Q: The target is a transcriptional regulator from an unclassified Spirochaetota bacterium, possibly just one domain of it.

Its sequence is: MKNKIMVFIIYNRAIDEEMNDLMDSLDIKYYTKWTNVTGVGTKGPNFGDHVWPGLNNVLMIVVDEKLKEDISYAIKNLREKFPAVGLKAFVLPVIDTL

The starting binder, a nanobody, is: QVQLQESGGGLVQPGGSLRLSCAASGSTSSIYAMGWYRQDPGKGRELVALIIGDDLPRYAGSVKGRFTISRDNAKNTVYLEMSSLKPEDTAVYYCNAKTLDAYGNADQFWGQGTQVTVSS

Predicted starting complex, target first:
Amino acid sequence: MKNKIMVFIIYNRAIDEEMNDLMDSLDIKYYTKWTNVTGVGTKGPNFGDHVWPGLNNVLMIVVDEKLKEDISYAIKNLREKFPAVGLKAFVLPVIDTL
Amino acid sequence: QVQLQESGGGLVQPGGSLRLSCAASGSTSSIYAMGWYRQDPGKGRELVALIIGDDLPRYAGSVKGRFTISRDNAKNTVYLEMSSLKPEDTAVYYCNAKTLDAYGNADQFWGQGTQVTVSS
Repeated sequence: MKNKIMVFIIYNRAIDEEMNDLMDSLDIKYYTKWTNVTGVGTKGPNFGDHVWPGLNNVLMIVVDEKLKEDISYAIKNLREKFPAVGLKAFVLPVIDTL
Repeated sequence: QVQLQESGGGLVQPGGSLRLSCAASGSTSSIYAMGWYRQDPGKGRELVALIIGDDLPRYAGSVKGRFTISRDNAKNTVYLEMSSLKPEDTAVYYCNAKTLDAYGNADQFWGQGTQVTVSS
């Protein structure tokens, strides 16, 4: 419980298969995913409509802080493979888990 | 519990090559990364190379382009091909395995260390 981080990953759903592969490669078994969400990022809007047809997914992961460096590296590697696709991650400390 | 068995160290001349190998046994199903750290006397262990999952390598800047890490498809053995060796590569090299359990708890395991000495 102590020393956990929460990682939020917001990404264009076009790379969802690659994101699932990344979770598997890090042996991350538990996460929550919001699918087909709308938003505006630096790559423009994703509204899921006829003008802006893209949509995002959001992954939320809680893991030991010791994974921070490795998950950060894997996310950076994924972003470099798909530079035209929106992908952003936020790392937050977890104060407590009930 | 993970056990790591290293091999391949030794004495080599500058510009030479060595291949380190490390086999993991025990509770290996939760291993998400394996690799190599090295240690100079009086210092902490520093990353040399790590392979995340089956195929995502990471290298220290000082060895990139000279060292190559690879992992057996069975995911229990890693290899470090070291080339263009320099005297500053002299260190004890430790195999490392990193685990993540079903509750999101991380741990890591170390081999016994193998000496690499680069000297004329």

Where do they meet?

A: At a largely helical site, where the target's Leu26, Leu67 and Tyr73 lie among the acidic Asp27, Asp64 and Asp70. Numbering is sequential along each chain, not by an antibody scheme. All structures and outcomes here are computed predictions, and real binding may differ.

Q: Assess whether Leu100Met with Ala106Lys damages binding to the target.

A: It does; predicted binding suffers badly. In the binder's CDR3, Leu100 originally rests against target Ile28 and Leu67, and Ala106 against target Asp64 and Lys66. The new design has no reliable placement, so neither swap can be singled out. The start remains the parent sequence.

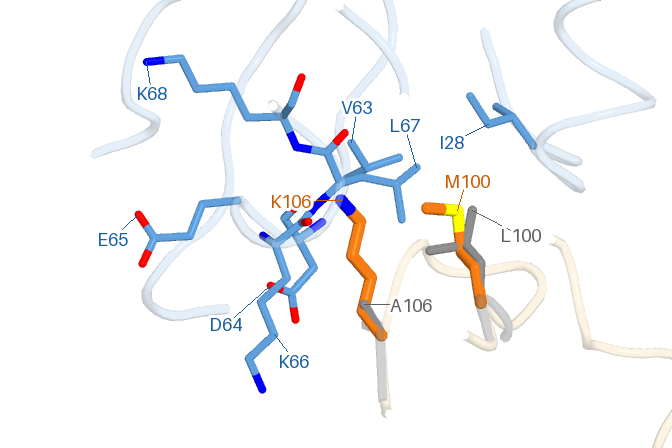
Leu100Met and Ala106Lys near target Ile28, Asp64, Lys66 and Leu67, with old side chains gray, new ones orange and target residues blue. Each close-up shows one of several predicted models, with close polar atoms joined by dashes; some don't hold up in repeat predictions, and the text doesn't count them.

Q: Rate Ser30Asn as a modification.

A: Neutral, most likely. This CDR1 serine only grazes target Asp27, and asparagine adds just a faint contact with target Lys29. Binder Arg58 also stops packing against target Glu69. The swap is not kept.

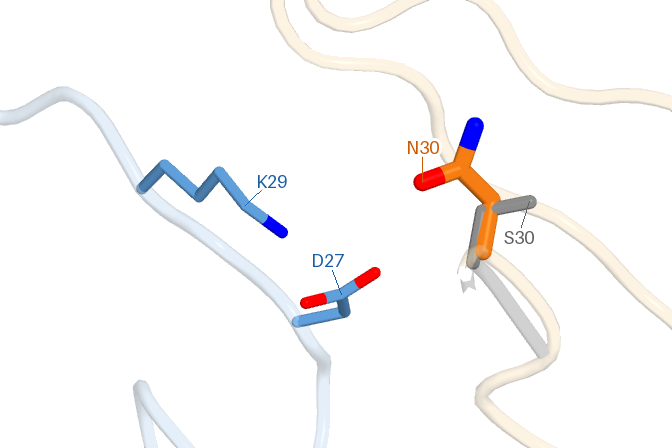
Ser30Asn beside target Asp27 and Lys29.

Q: Is binding lost with Leu100Asn?

A: No, a gain is predicted. Asparagine gives up target Ile28 but still touches Leu67, and it hydrogen-bonds to the target backbone at Leu26 and Asp27. Its short amide seems to satisfy polar groups that leucine cannot, outweighing the loss of backbone bonds from binder Tyr103 and Gly104 to target Lys4 and Asp64. This becomes the parent sequence.

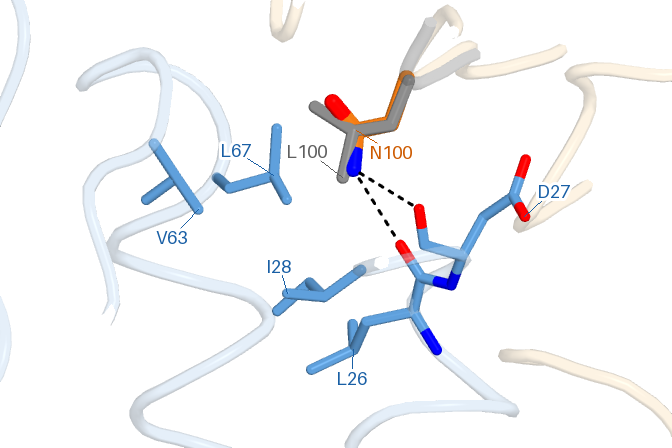
Leu100Asn among target Leu26, Asp27, Ile28 and Leu67.

Q: Should I expect Ala106Val to boost binding?

A: No, expect little change. Valine reaches target Leu67 and keeps a backbone hydrogen bond to Asp64, but loses the one to Lys66. Binder Asn100 trades its Leu67 contact for a backbone bond to target Lys29, while binder Gly104 loses the bond it now makes to target Lys4. These shifts apparently cancel, and alanine stays.

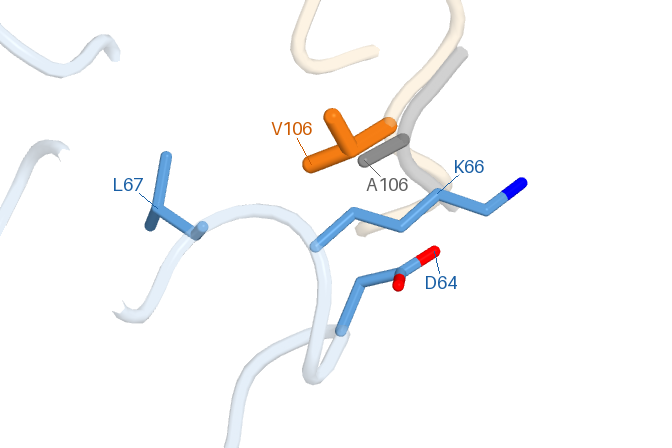
Ala106Val beside target Asp64, Lys66 and Leu67.

Q: Does Tyr32Gln with Ala106Met make the association less stable?

A: Yes, far less stable in the prediction, with no dependable bound arrangement. Binder Tyr32, in CDR1, normally lies against target Leu26, Leu67 and Asp70 and hydrogen-bonds to that aspartate. Glutamine lacks its broad ring, and methionine may crowd alanine's place, so either could be responsible.

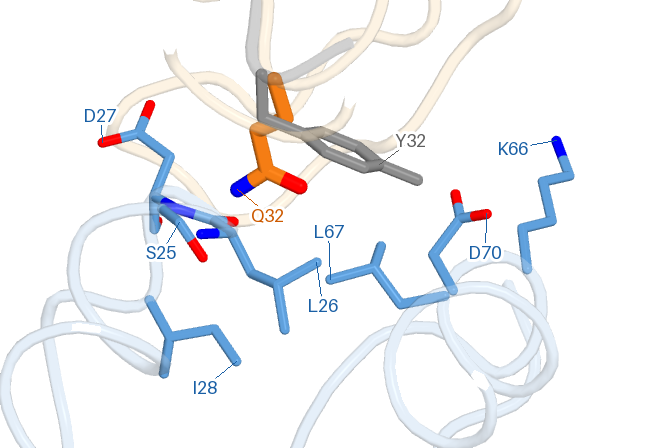
Tyr32Gln near target Leu26, Leu67 and Asp70.

Q: Assess whether Ser30Asn damages binding now that the binder carries Asn100.

A: It doesn't; predicted binding is stable. Again asparagine only brushes target Asp27 and Lys29, which suggests a peripheral position. Serine stays.

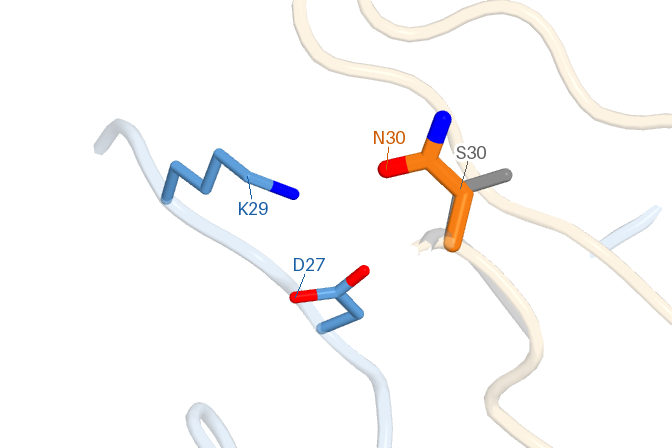
Ser30Asn near target Asp27 and Lys29.

Q: How would you rate Ala106Glu?

A: Very harmful, most likely. Alanine nestles against target Asp64 and Lys66, bonding to both through its backbone. The glutamate design yields no trustworthy complex, plausibly because a longer, negative side chain is crowded there and repelled by Asp64.

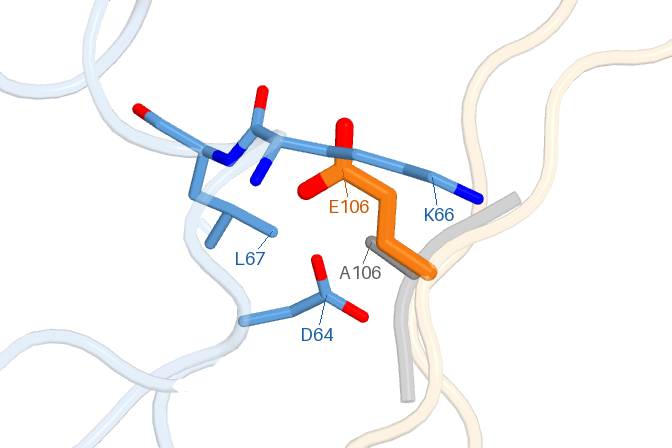
Ala106Glu beside target Asp64, Lys66 and Leu67.

Q: Is binding lost with Leu56Ile?

A: No, it's predicted to be preserved. This CDR2 position keeps target Tyr73 and Asn77 but releases Ala74. Binder Ile52, Gly53 and Asp55 pick up contacts with target Ser25, while binder Asn100 loses its bond to target Leu26. The trade looks even, and leucine stays.

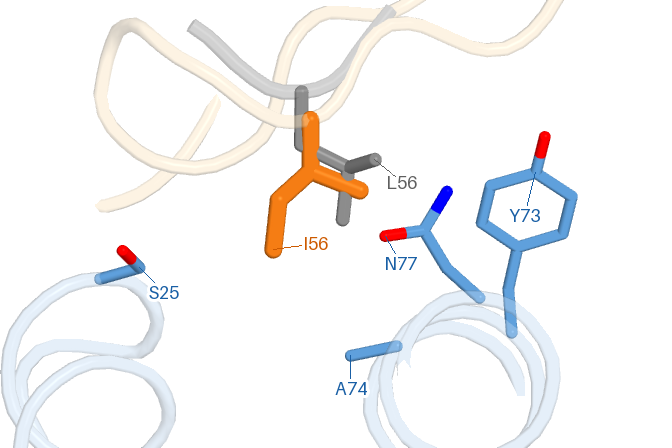
Leu56Ile near target Ser25, Tyr73, Ala74 and Asn77.

Q: Should I expect a boost from Leu56Trp?

A: No, expect a steep decline. Tryptophan retains target Ala74 but leaves Tyr73 and Asn77 for Leu22 and Ser25. The ring is probably too bulky for leucine's place on the helix.

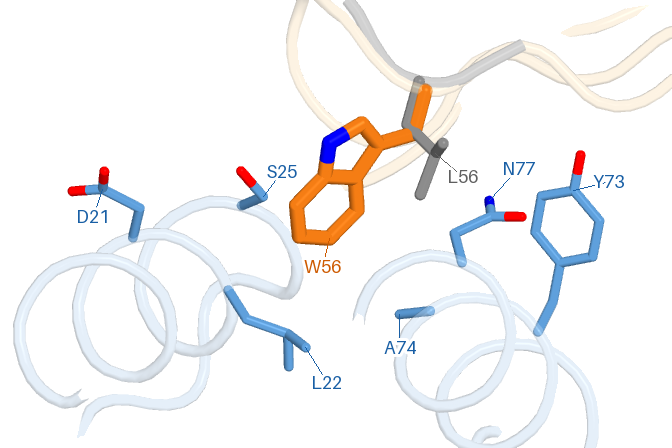
Leu56Trp among target Leu22, Ser25, Tyr73, Ala74 and Asn77.

Q: Does Arg58Lys with Lys98Arg destabilize the association?

A: No, the modelled association becomes more stable. Binder position 58, in CDR2, leans on target Tyr73 either way. In CDR3, Lys98 hardly reaches target Asp70, whereas arginine presses against it and forms a salt bridge. That is the likelier cause, though neither swap appears alone. Both join the parent sequence.

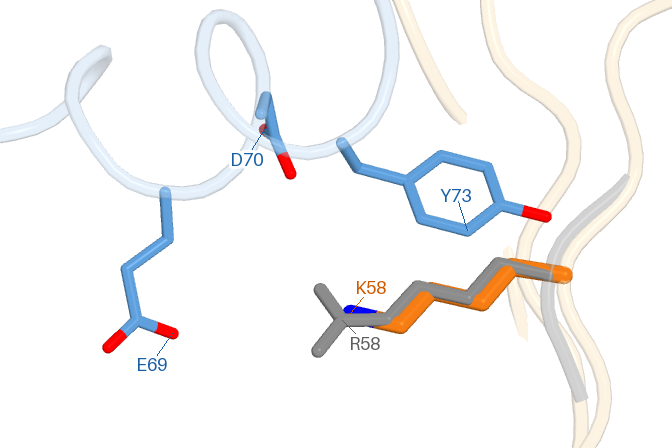
Arg58Lys near target Glu69, Asp70 and Tyr73.

Q: Assess whether Ser29Pro damages binding.

A: It doesn't; computed binding holds steady. This CDR1 position loses its faint contact with target Asp27, which binder Ser30 and Tyr32 engage instead, while Tyr32 leaves target Leu67. The loop seems to adjust without net benefit, so serine stays.

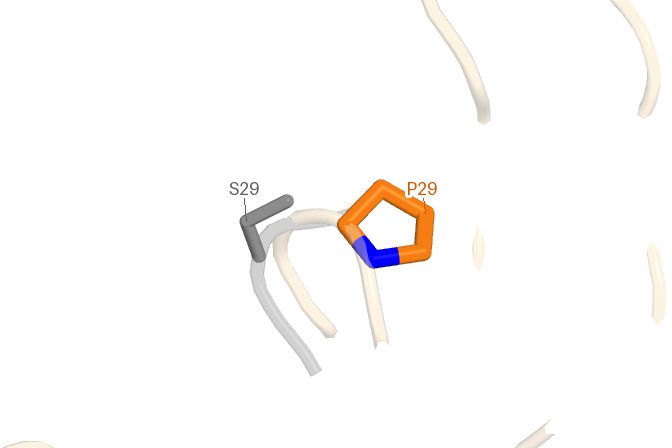
Ser29Pro, with no target residue close enough to draw.

Q: Rate Asn100Leu together with Gly104Leu.

A: Very harmful, most likely, and no convincing complex emerges. Leucine cannot make Asn100's side-chain bonds to the target backbone. Binder Gly104, whose backbone bonds to target Lys4, may also need glycine's flexibility. Leu100 is compatible with the starting complex, which casts suspicion on Gly104Leu without isolating it.

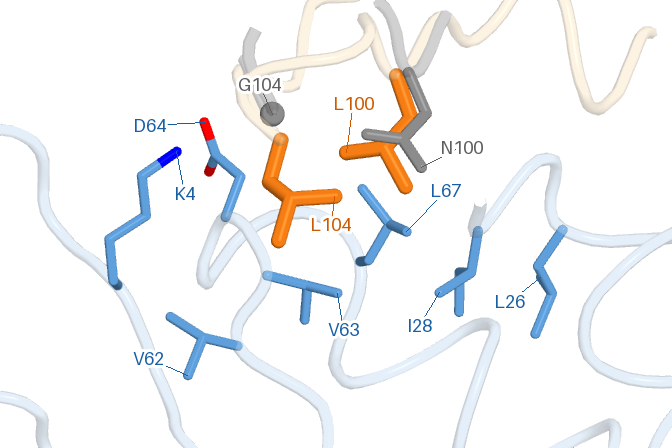
Asn100Leu and Gly104Leu near target Lys4, Leu26, Asp64 and Leu67.

Q: Is binding lost with Tyr32Leu plus Asp107Gly?

A: Yes, predicted binding declines sharply, leaving the binder's placement uncertain. Leucine lacks tyrosine's ring and the hydroxyl suited to target Asp70. Binder Asp107 only skims target Lys66, but glycine could loosen CDR3, so the blame may be shared.

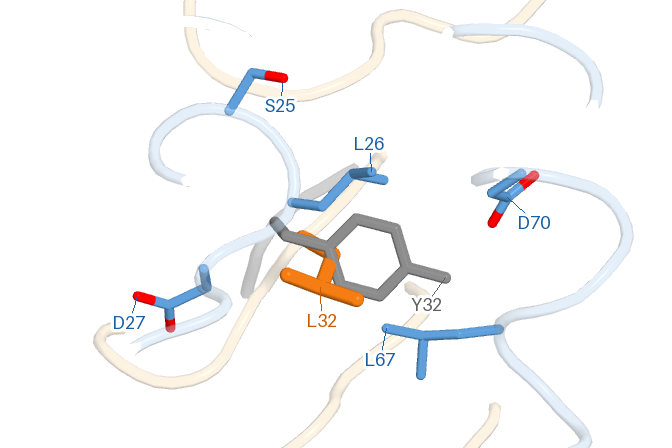
Tyr32Leu near target Leu26, Leu67 and Asp70.

Q: Should I expect Asn100Arg to boost binding?

A: No, expect a large decline. Arginine keeps target Leu67 and the bond to Asp27's backbone, but loses the bond to Leu26. Binder Gly104 also lets go of target Lys4. The long side chain apparently cannot reproduce asparagine's close fit.

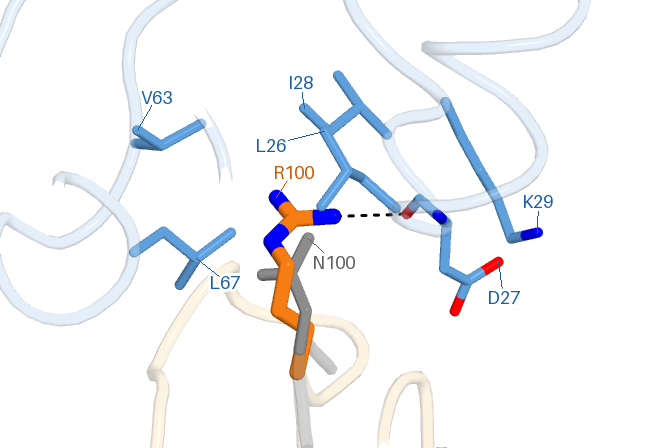
Asn100Arg among target Leu26, Asp27 and Leu67.

Q: Does Asn100Lys make the association less stable?

A: Yes, it's predicted to be much less stable. Lysine adds packing against target Asp27 and Ile28, and the bond to target Lys4 passes from binder Gly104 to Tyr103. Like arginine and leucine, though, lysine misses the backbone of target Leu26, suggesting that this bond matters more than extra packing.

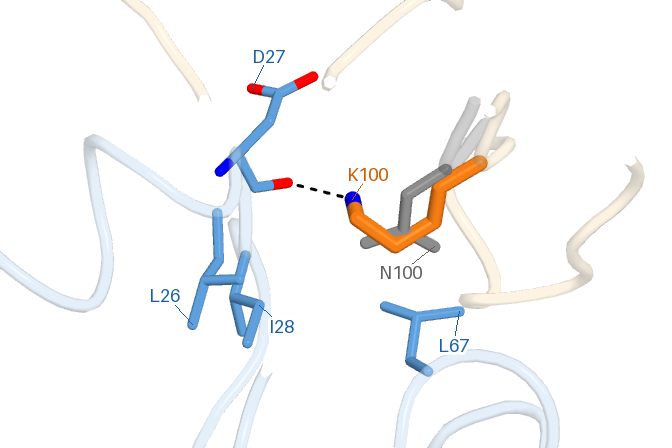
Asn100Lys among target Leu26, Asp27, Ile28 and Leu67.

Q: Assess whether Leu56Arg damages binding.

A: It does; modelled binding suffers greatly. Leucine's packing against target Tyr73, Ala74 and Asn77 dwindles to a glancing touch on Tyr73. A long, charged side chain seems ill suited to this uncharged patch.

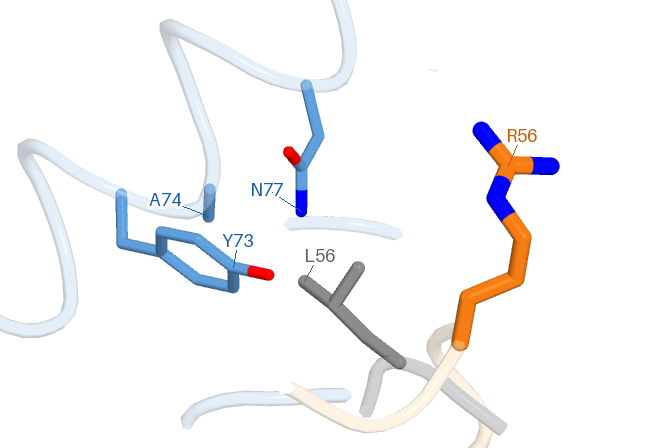
Leu56Arg near target Tyr73, Ala74 and Asn77.

Q: Rate Leu50Asn combined with Asn105Lys.

A: Harmful, most likely. Binder position 50, in CDR2, grazes target Asp70 either way. Position 105, in CDR3, stays marginally in touch with target Asp64 but leaves Lys4, and binder Ile52 gains target Ser25. These small shifts don't explain the decline.

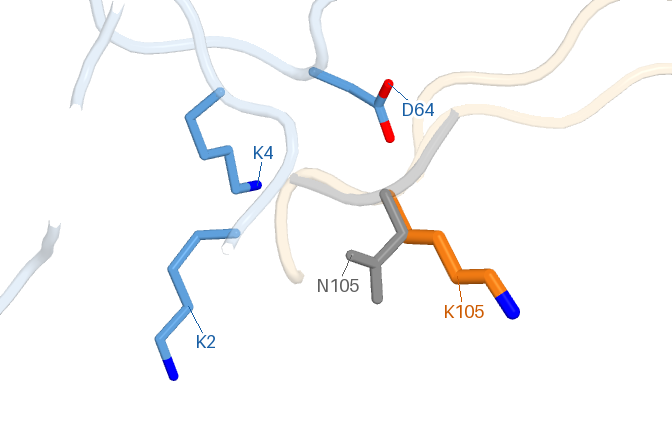
Asn105Lys near target Lys2, Lys4 and Asp64.

Q: Is binding lost with Tyr32Leu plus Gly53Thr?

A: Yes, a severe drop is predicted, with no reliable complex. Losing tyrosine's hold on target Leu26, Leu67 and Asp70 is again a plausible cause, although threonine in CDR2 also adds bulk where glycine just reaches target Ser25.

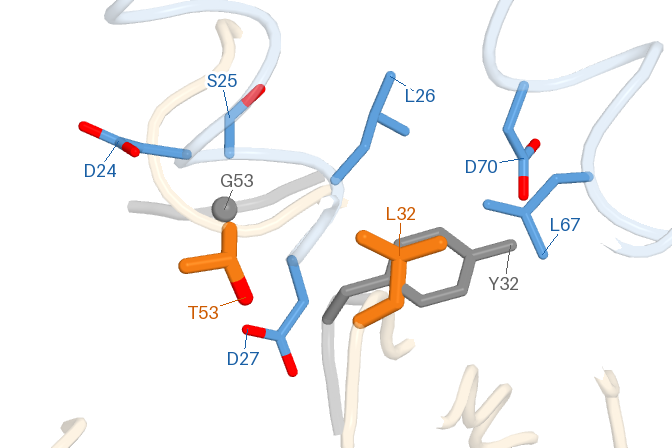
Tyr32Leu and Gly53Thr near target Ser25, Leu26, Leu67 and Asp70.

Q: Should I expect Arg98Tyr to boost binding?

A: No, expect a large decline. Arginine pairs with target Asp70, whereas uncharged tyrosine cannot form that salt bridge, and the design finds no clear placement. This supports the inference that the charge pair matters.

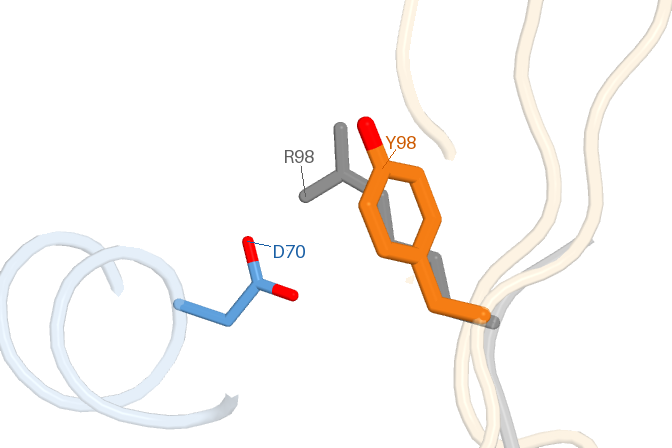
Arg98Tyr beside target Asp70.

Q: Which design comes out best overall?

A: The one carrying Arg58Lys, Lys98Arg and Leu100Asn. It is predicted to bind far better than the start, with a confidently modelled interface.

Its sequence is: QVQLQESGGGLVQPGGSLRLSCAASGSTSSIYAMGWYRQDPGKGRELVALIIGDDLPKYAGSVKGRFTISRDNAKNTVYLEMSSLKPEDTAVYYCNARTNDAYGNADQFWGQGTQVTVSS

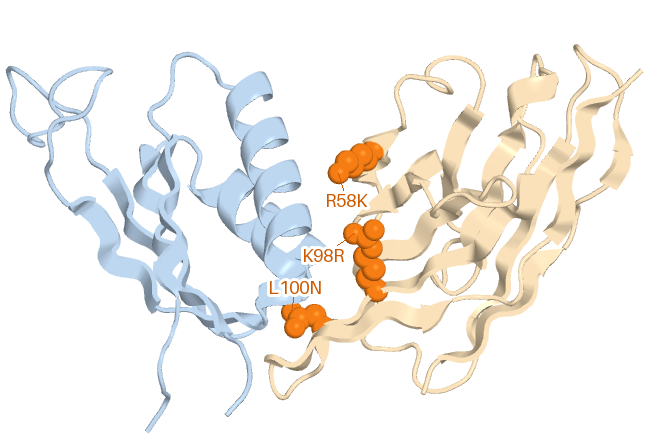
The final complex, with the target pale blue, the binder pale orange and side chains that differ from the start as orange spheres.

Q: What does this target want from a binder?

A: The predictions favor a short amide at binder position 100, bonding to the backbone of target Leu26 and Asp27, and arginine at 98, paired with target Asp70. They favor leucine or isoleucine at 56, against target Tyr73, and compact alanine or valine at 106, beside target Asp64 and Lys66. Binder Tyr32 and Gly104 look worth keeping, though that evidence comes only from paired swaps. Binder positions 29 and 30 appear more tolerant.

On the binder, the predictions argue against long, positive side chains at 100, tryptophan or arginine at 56, glutamate at 106 and tyrosine at 98.